# Minibinder design against a Thermoprotei TrmB N-terminal domain

This site asks a binder to cover exposed tryptophans while also accommodating the positively charged arginines and lysines around them. The target is a transcription regulator TrmB N-terminal domain-containing protein from Thermoprotei.

Target sequence: MKVYEVLNRCPWTIVFLIRLKDLGGEASALEVAKETGVKSSIVKRAMWWLRKYGFVEEVPNVEPKRFKLKTEAYRFIEKLVMNMWVKGNTIVILWGKTYYAFIIRESKVIVKTVGKEVVDEARKLSVNVGNVKVRDISDGLGVPMNLASVILRVLKTMS

Starting binder: MDFFDDDDELEMALLYFNKGMTFAEAAEYMRREKGVSPEELEEVEAFARMAAYFYAEEHGLKLFE

Structure prediction before any mutation:
């Protein structure tokens, strides 16, 4: 099971790993698509990578194809869920020193990352501001507006 | 793979099916095209295999052996 490869090369697939568990650990691409709101062609691609990296297997002799979590994947998912927040179409996961923000769309899952220390600094800054804005974070931390926008999304998802 | 979008996936599949490149050849071509480090070549080849697999499934083709 290749955790490093998933987190560094195709982290967007993690959403489908978690949702497969939510569906009972075995499902077709169509069932996962219905659960996530992501089109099934994207789900099929996610399953290809998750199978390659050792998290899922194909159920033999079944049509339409079904995907099943391997036993080892449950431990990884349990660790992911321990530091996970969900709000709207956004999932935030803290893994090690990195926040992963997954923004779920019908045609893709957008992944943004930001260091834990930067989010912690932004949180401290936001305590003194009742309705923190992207510019408040950008100015206060000296970061570009696009990075500040990701930070604010992480903070709002965690609140 | 963060380096490649849907258009890149299609192009990579067509390098395999229309131009007869091996997965390794298609991977090297697209790696250079997108400016990806040689250290990532194994992952680019994995993407090439994925691209060919889904193109073949969608068009009723078989991968070459």

All structures and binding effects described here are inferred by computation, not observed in experiments.

At the start, the binder's third helix lays A46, F47, M50, Y53 and F54 across the patch formed by target W48 and W49. Binder E9 and E58 form salt bridges with target R45, while E40 and E43 pair with target R9. Each design is compared with its parent, the best sequence up to that point.

Design 1. M50F underperforms the parent in silico by a wide margin. In the third helix, binder M50 packs against target R45, W48 and W49, whereas the variant has no reliable placement. A rigid ring probably cannot follow this surface as flexible methionine does.

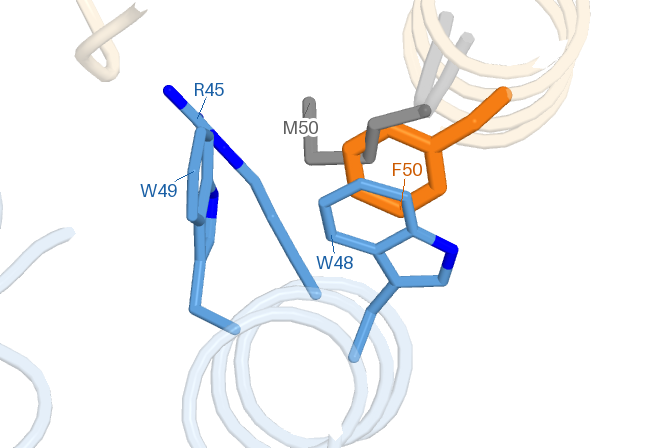
M50F beside target R45, W48 and W49, with the old side chain gray, the new one orange and target residues blue. Each close-up shows one of several predicted models, with close polar atoms joined by dashes; a bond that most other predictions lack is treated as absent in the text.

Design 2. F47N also underperforms badly in silico. Binder F47 rests against target W49, and with asparagine the binding mode becomes uncertain. A small polar amide is likely a poor substitute for a phenyl ring against tryptophan.

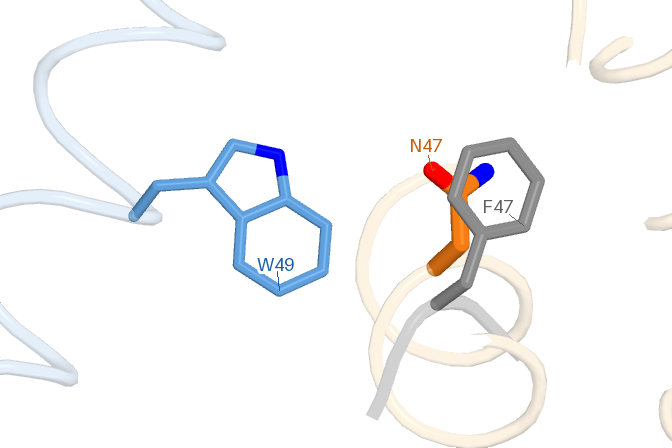
F47N and target W49.

Design 3. Together, E9R, M50I and E57L greatly underperform in silico. No dependable complex emerges. Arginine at binder position 9 could repel target R45, and branched isoleucine may fit the tryptophans poorly. Binder E57 only grazes target K44 and K65. The individual effects cannot be separated.

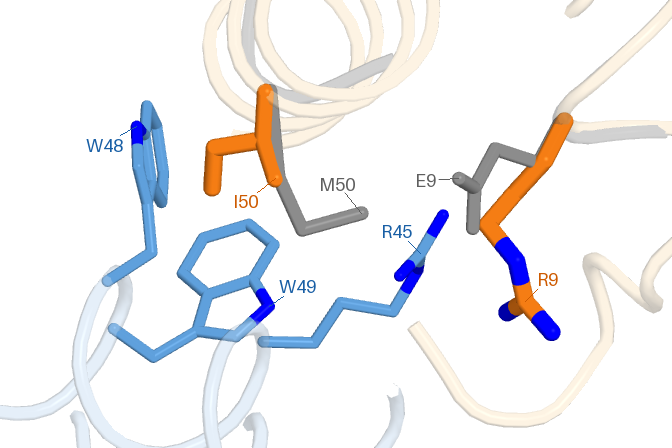
M50I and E9R overlaid on the parent's pose, with target R45, W48 and W49.

Design 4. The combination E40I, M50V and E57S underperforms heavily in silico. It removes the acid paired with target R9, shortens the central methionine and changes a peripheral residue. The placement is unresolved, and no single mutation can be blamed.

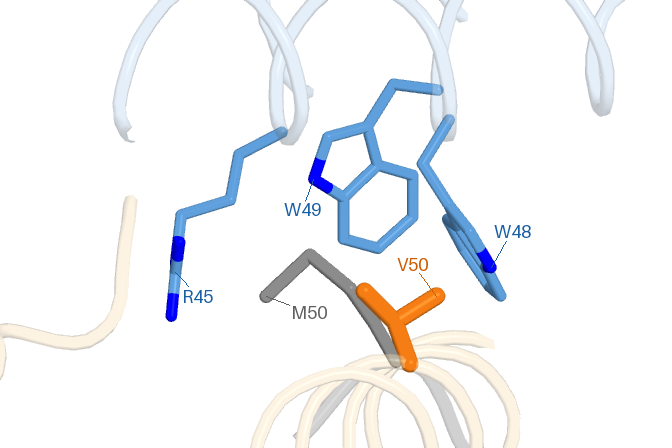
M50V overlaid on the parent's pose, with target R45, W48 and W49.

Design 5. With E9S, the binder falls far short of the parent, underperforming in silico. E9, in the first helix, forms a salt bridge with target R45. Serine has neither its charge nor its reach, which may explain why the model no longer settles on a pose.

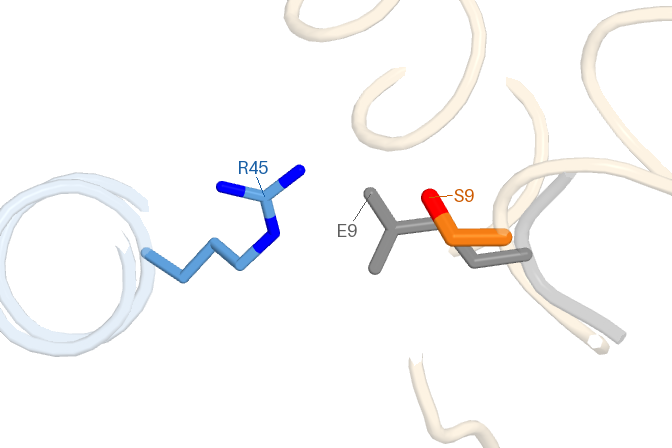
E9S overlaid on the parent's pose, with target R45.

Design 6. E58R underperforms in silico, though less severely. It replaces the binder's other acidic partner for target R45 with a like charge. Repulsion is a plausible reason for the uncertain docking.

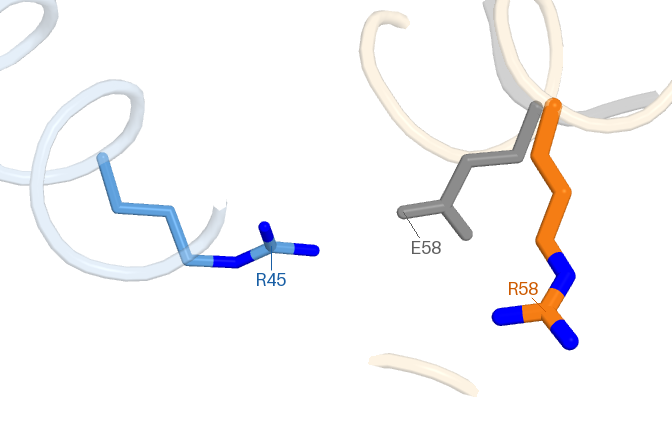
E58R and target R45.

Design 7. F54W underperforms sharply in silico. Binder F54 fits against target K44, R45 and W48, but no trustworthy arrangement is found for tryptophan. Both residues are aromatic, so the larger ring's size or shape may be the obstacle.

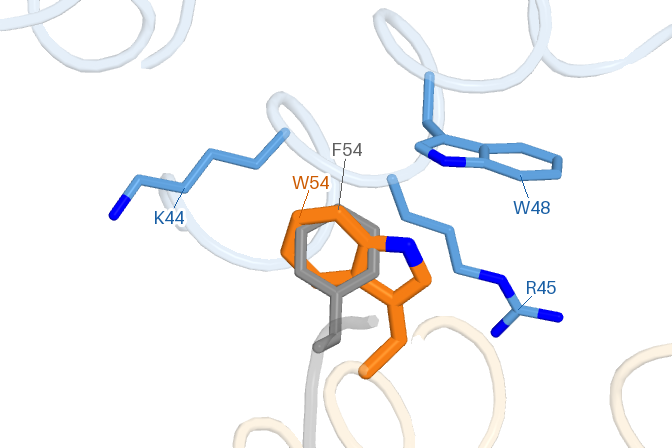
F54W with target K44, R45 and W48.

Design 8. E40D outperforms the parent in silico. In the loop before the third helix, binder E40 pairs with target R9, whereas the shorter D40 makes no lasting target contact in this model. The contacts do not explain the gain. This design becomes the parent.

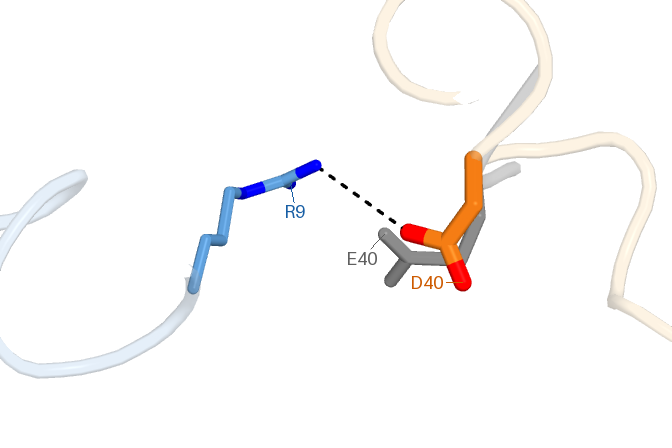
E40D and target R9.

Design 9. E43R, A46N and E57D jointly underperform in silico, by a large amount. Arginine replaces an acid paired with target R9, and asparagine enlarges a residue tucked against target W49 and K52. Either might unsettle the pose, which is now poorly defined. Binder E57 had only brushed target K65.

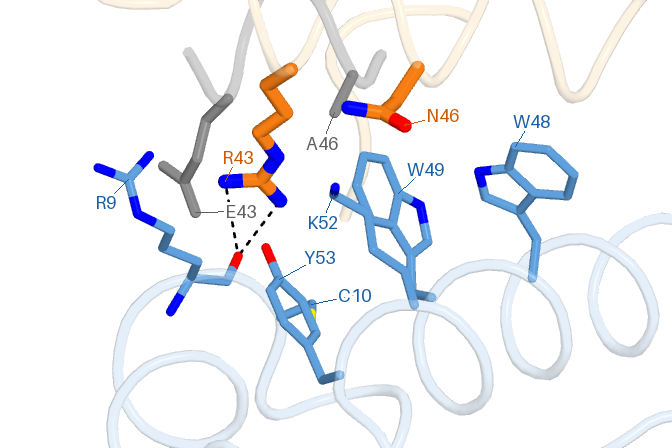
A46N and E43R with target R9, W48, W49 and K52.

Design 10. A46E strongly underperforms this parent in silico. Binder A46 sits against target W49 and K52. Glutamate could in principle pair with the lysine, yet no convincing complex forms. One possible difficulty is binder E43, a like charge one helical turn away.

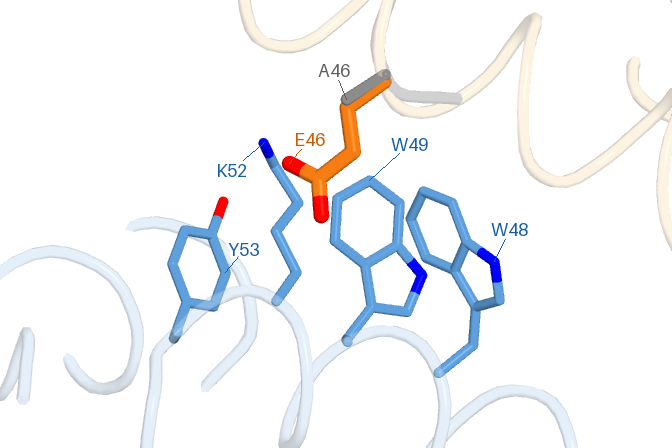
A46E overlaid on the parent's pose, with target W48, W49, K52 and Y53.

Design 11. M1Q performs on a par with the parent in silico. The binder's first residue keeps its backbone hydrogen bond to target R9, which needs no particular side chain, but stops packing on target W49. Binder E43 gains contact with W49 and loses its salt bridge to R9. These shifts may offset each other, and the parent is unchanged.

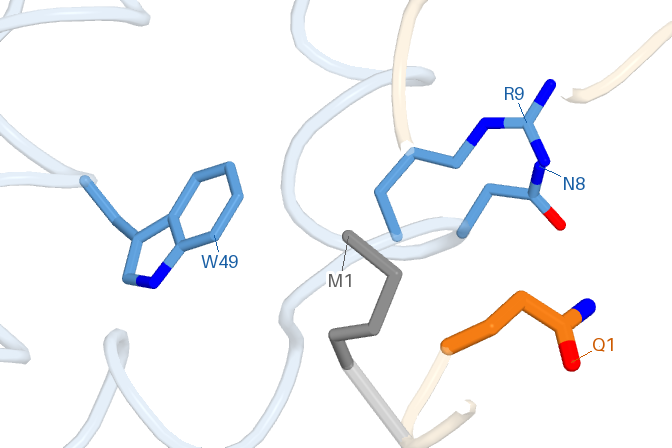
M1Q with target N8, R9 and W49.

Design 12. E9D underperforms in silico, and the drop is large. Aspartate retains the charge that pairs with target R45, but the binder's position becomes uncertain. Taken with E9S, this suggests that glutamate's reach matters and charge alone is insufficient.

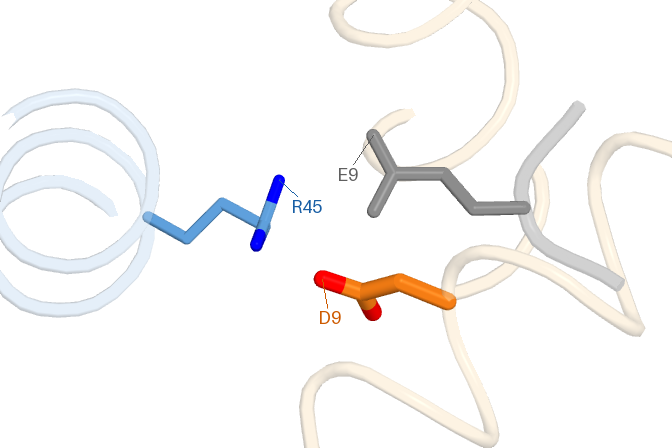
E9D and target R45.

Design 13. Combining A46H, E57D and E58G gives a design that underperforms severely in silico. Histidine adds a ring beside target W49 and K52, and glycine may weaken the helix. Binder E57 and E58 make only glancing target contacts in this parent. With no credible pose, the cause remains open.

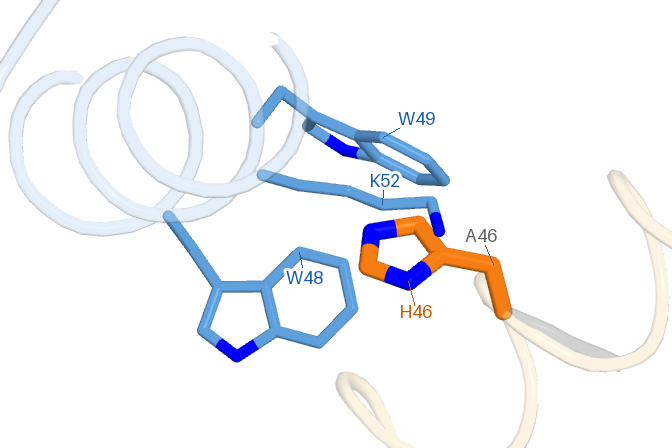
A46H overlaid on the parent's pose, with target W48, W49 and K52.

Design 14. F54P underperforms drastically in silico and yields no clear binding mode. Proline removes the ring that lies against target K44, R45 and W48. It also lacks a backbone NH, so it probably distorts the third helix.

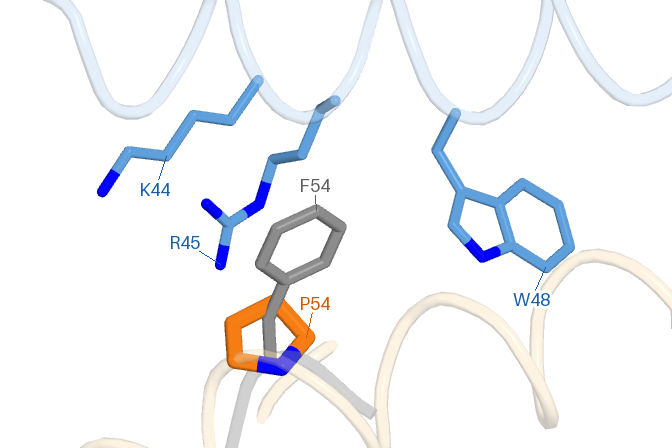
F54P overlaid on the parent's pose, with target K44, R45 and W48.

Design 15. E43Y outperforms the parent in silico by a wide margin. Binder E43 packs on target R9 and forms a salt bridge with it, while Y43 packs on both R9 and target W49. An aromatic ring suits arginine and tryptophan alike, which may outweigh losing the salt bridge and binder M1's backbone hydrogen bond to R9. Y43 joins D40 in the new parent.

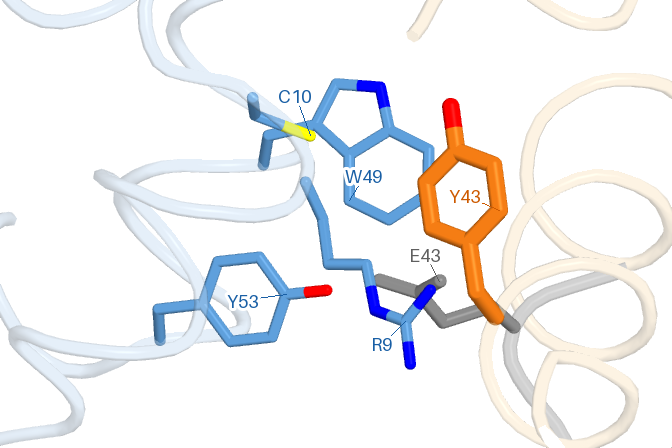
E43Y with target R9, C10, W49 and Y53.

Design 16. M50E underperforms by a long way in silico, leaving the docking unresolved. Although target R45 is close, glutamate puts a charge where methionine covers target W48 and W49. The cost of burying it probably exceeds any attraction.

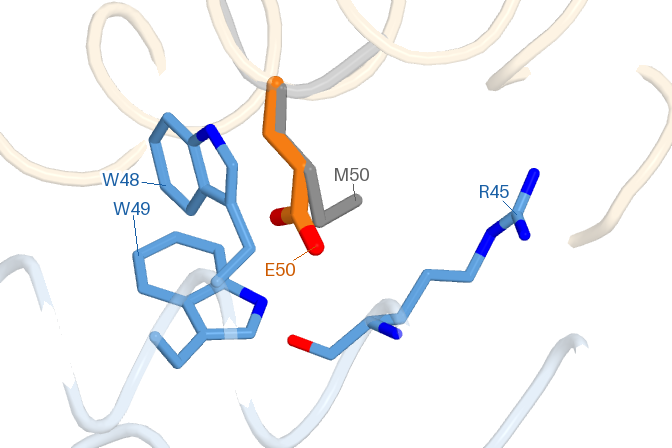
M50E overlaid on the parent's pose, with target R45, W48 and W49.

Design 17. M1Q, E11K and A46E together outperform the parent in silico. Where binder A46 packed on target W49 and K52, E46 retains those contacts, packs against and hydrogen-bonds to target W48, and forms a salt bridge with K52. Binder Q1 makes a backbone hydrogen bond to target N8, which M1 only skimmed. Position 11 has no stable target contact before or after. The contrast with design 10 may reflect Y43 replacing a neighboring acid, but A46E is not isolated here. All three mutations carry forward.

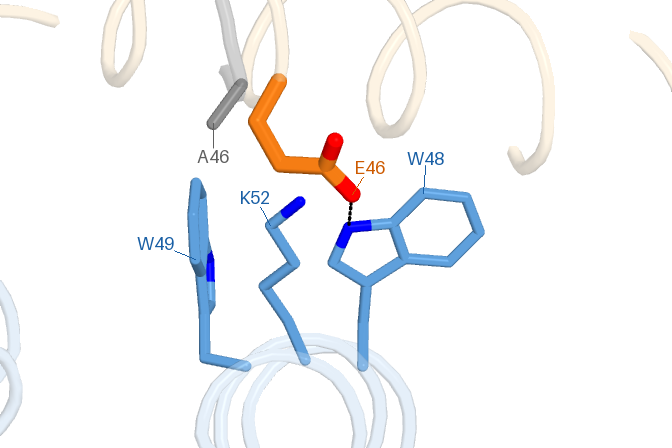
A46E with target W48, W49 and K52.

Design 18. D40V, Y43H and F54I greatly underperform in silico as a set. In this parent, binder D40 forms a salt bridge with target R9, which valine cannot make. Histidine offers a smaller ring to target R9 and W49, and isoleucine removes the ring beside target K44, R45 and W48. The pose is unreliable, and any of these changes could contribute.

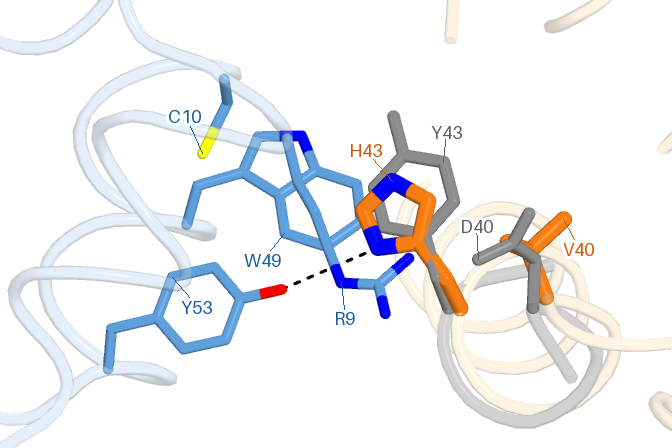
Y43H and D40V with target R9, C10, W49 and Y53.

Design 17 is the best overall. It carries M1Q, E11K, E40D, E43Y and A46E, far outperforms the starting binder in silico, and has a confidently predicted interface.

Final binder: QDFFDDDDELKMALLYFNKGMTFAEAAEYMRREKGVSPEDLEYVEEFARMAAYFYAEEHGLKLFE

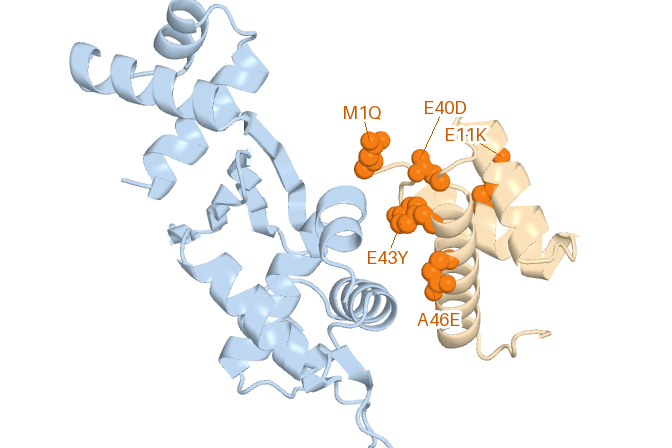
The final complex, with the target pale blue, the binder pale orange and side chains that differ from the start as orange spheres.

## What the target wants from a binder

The predictions favor a helix that covers target W48 and W49 with closely fitted, largely nonpolar side chains. These are flexible methionine at binder position 50, phenylalanine at 47 and 54, and tyrosine at 43, spanning target R9 and W49. Binder Y53 also packs on W48 and hydrogen-bonds to target K65, though it is never varied.

Around this core, the predictions favor specific acids: glutamate at binder position 9 for target R45, and aspartate at 40 near target R9. Glutamate at 46 pairs with target K52, but is favored only in the design that also has Y43, Q1 and K11.

The changes to avoid, as modelled, are a shorter side chain at binder position 9, a rigid ring or a charge at 50, a small polar residue at 47, tryptophan or proline at 54, and arginine at 58, facing target R45.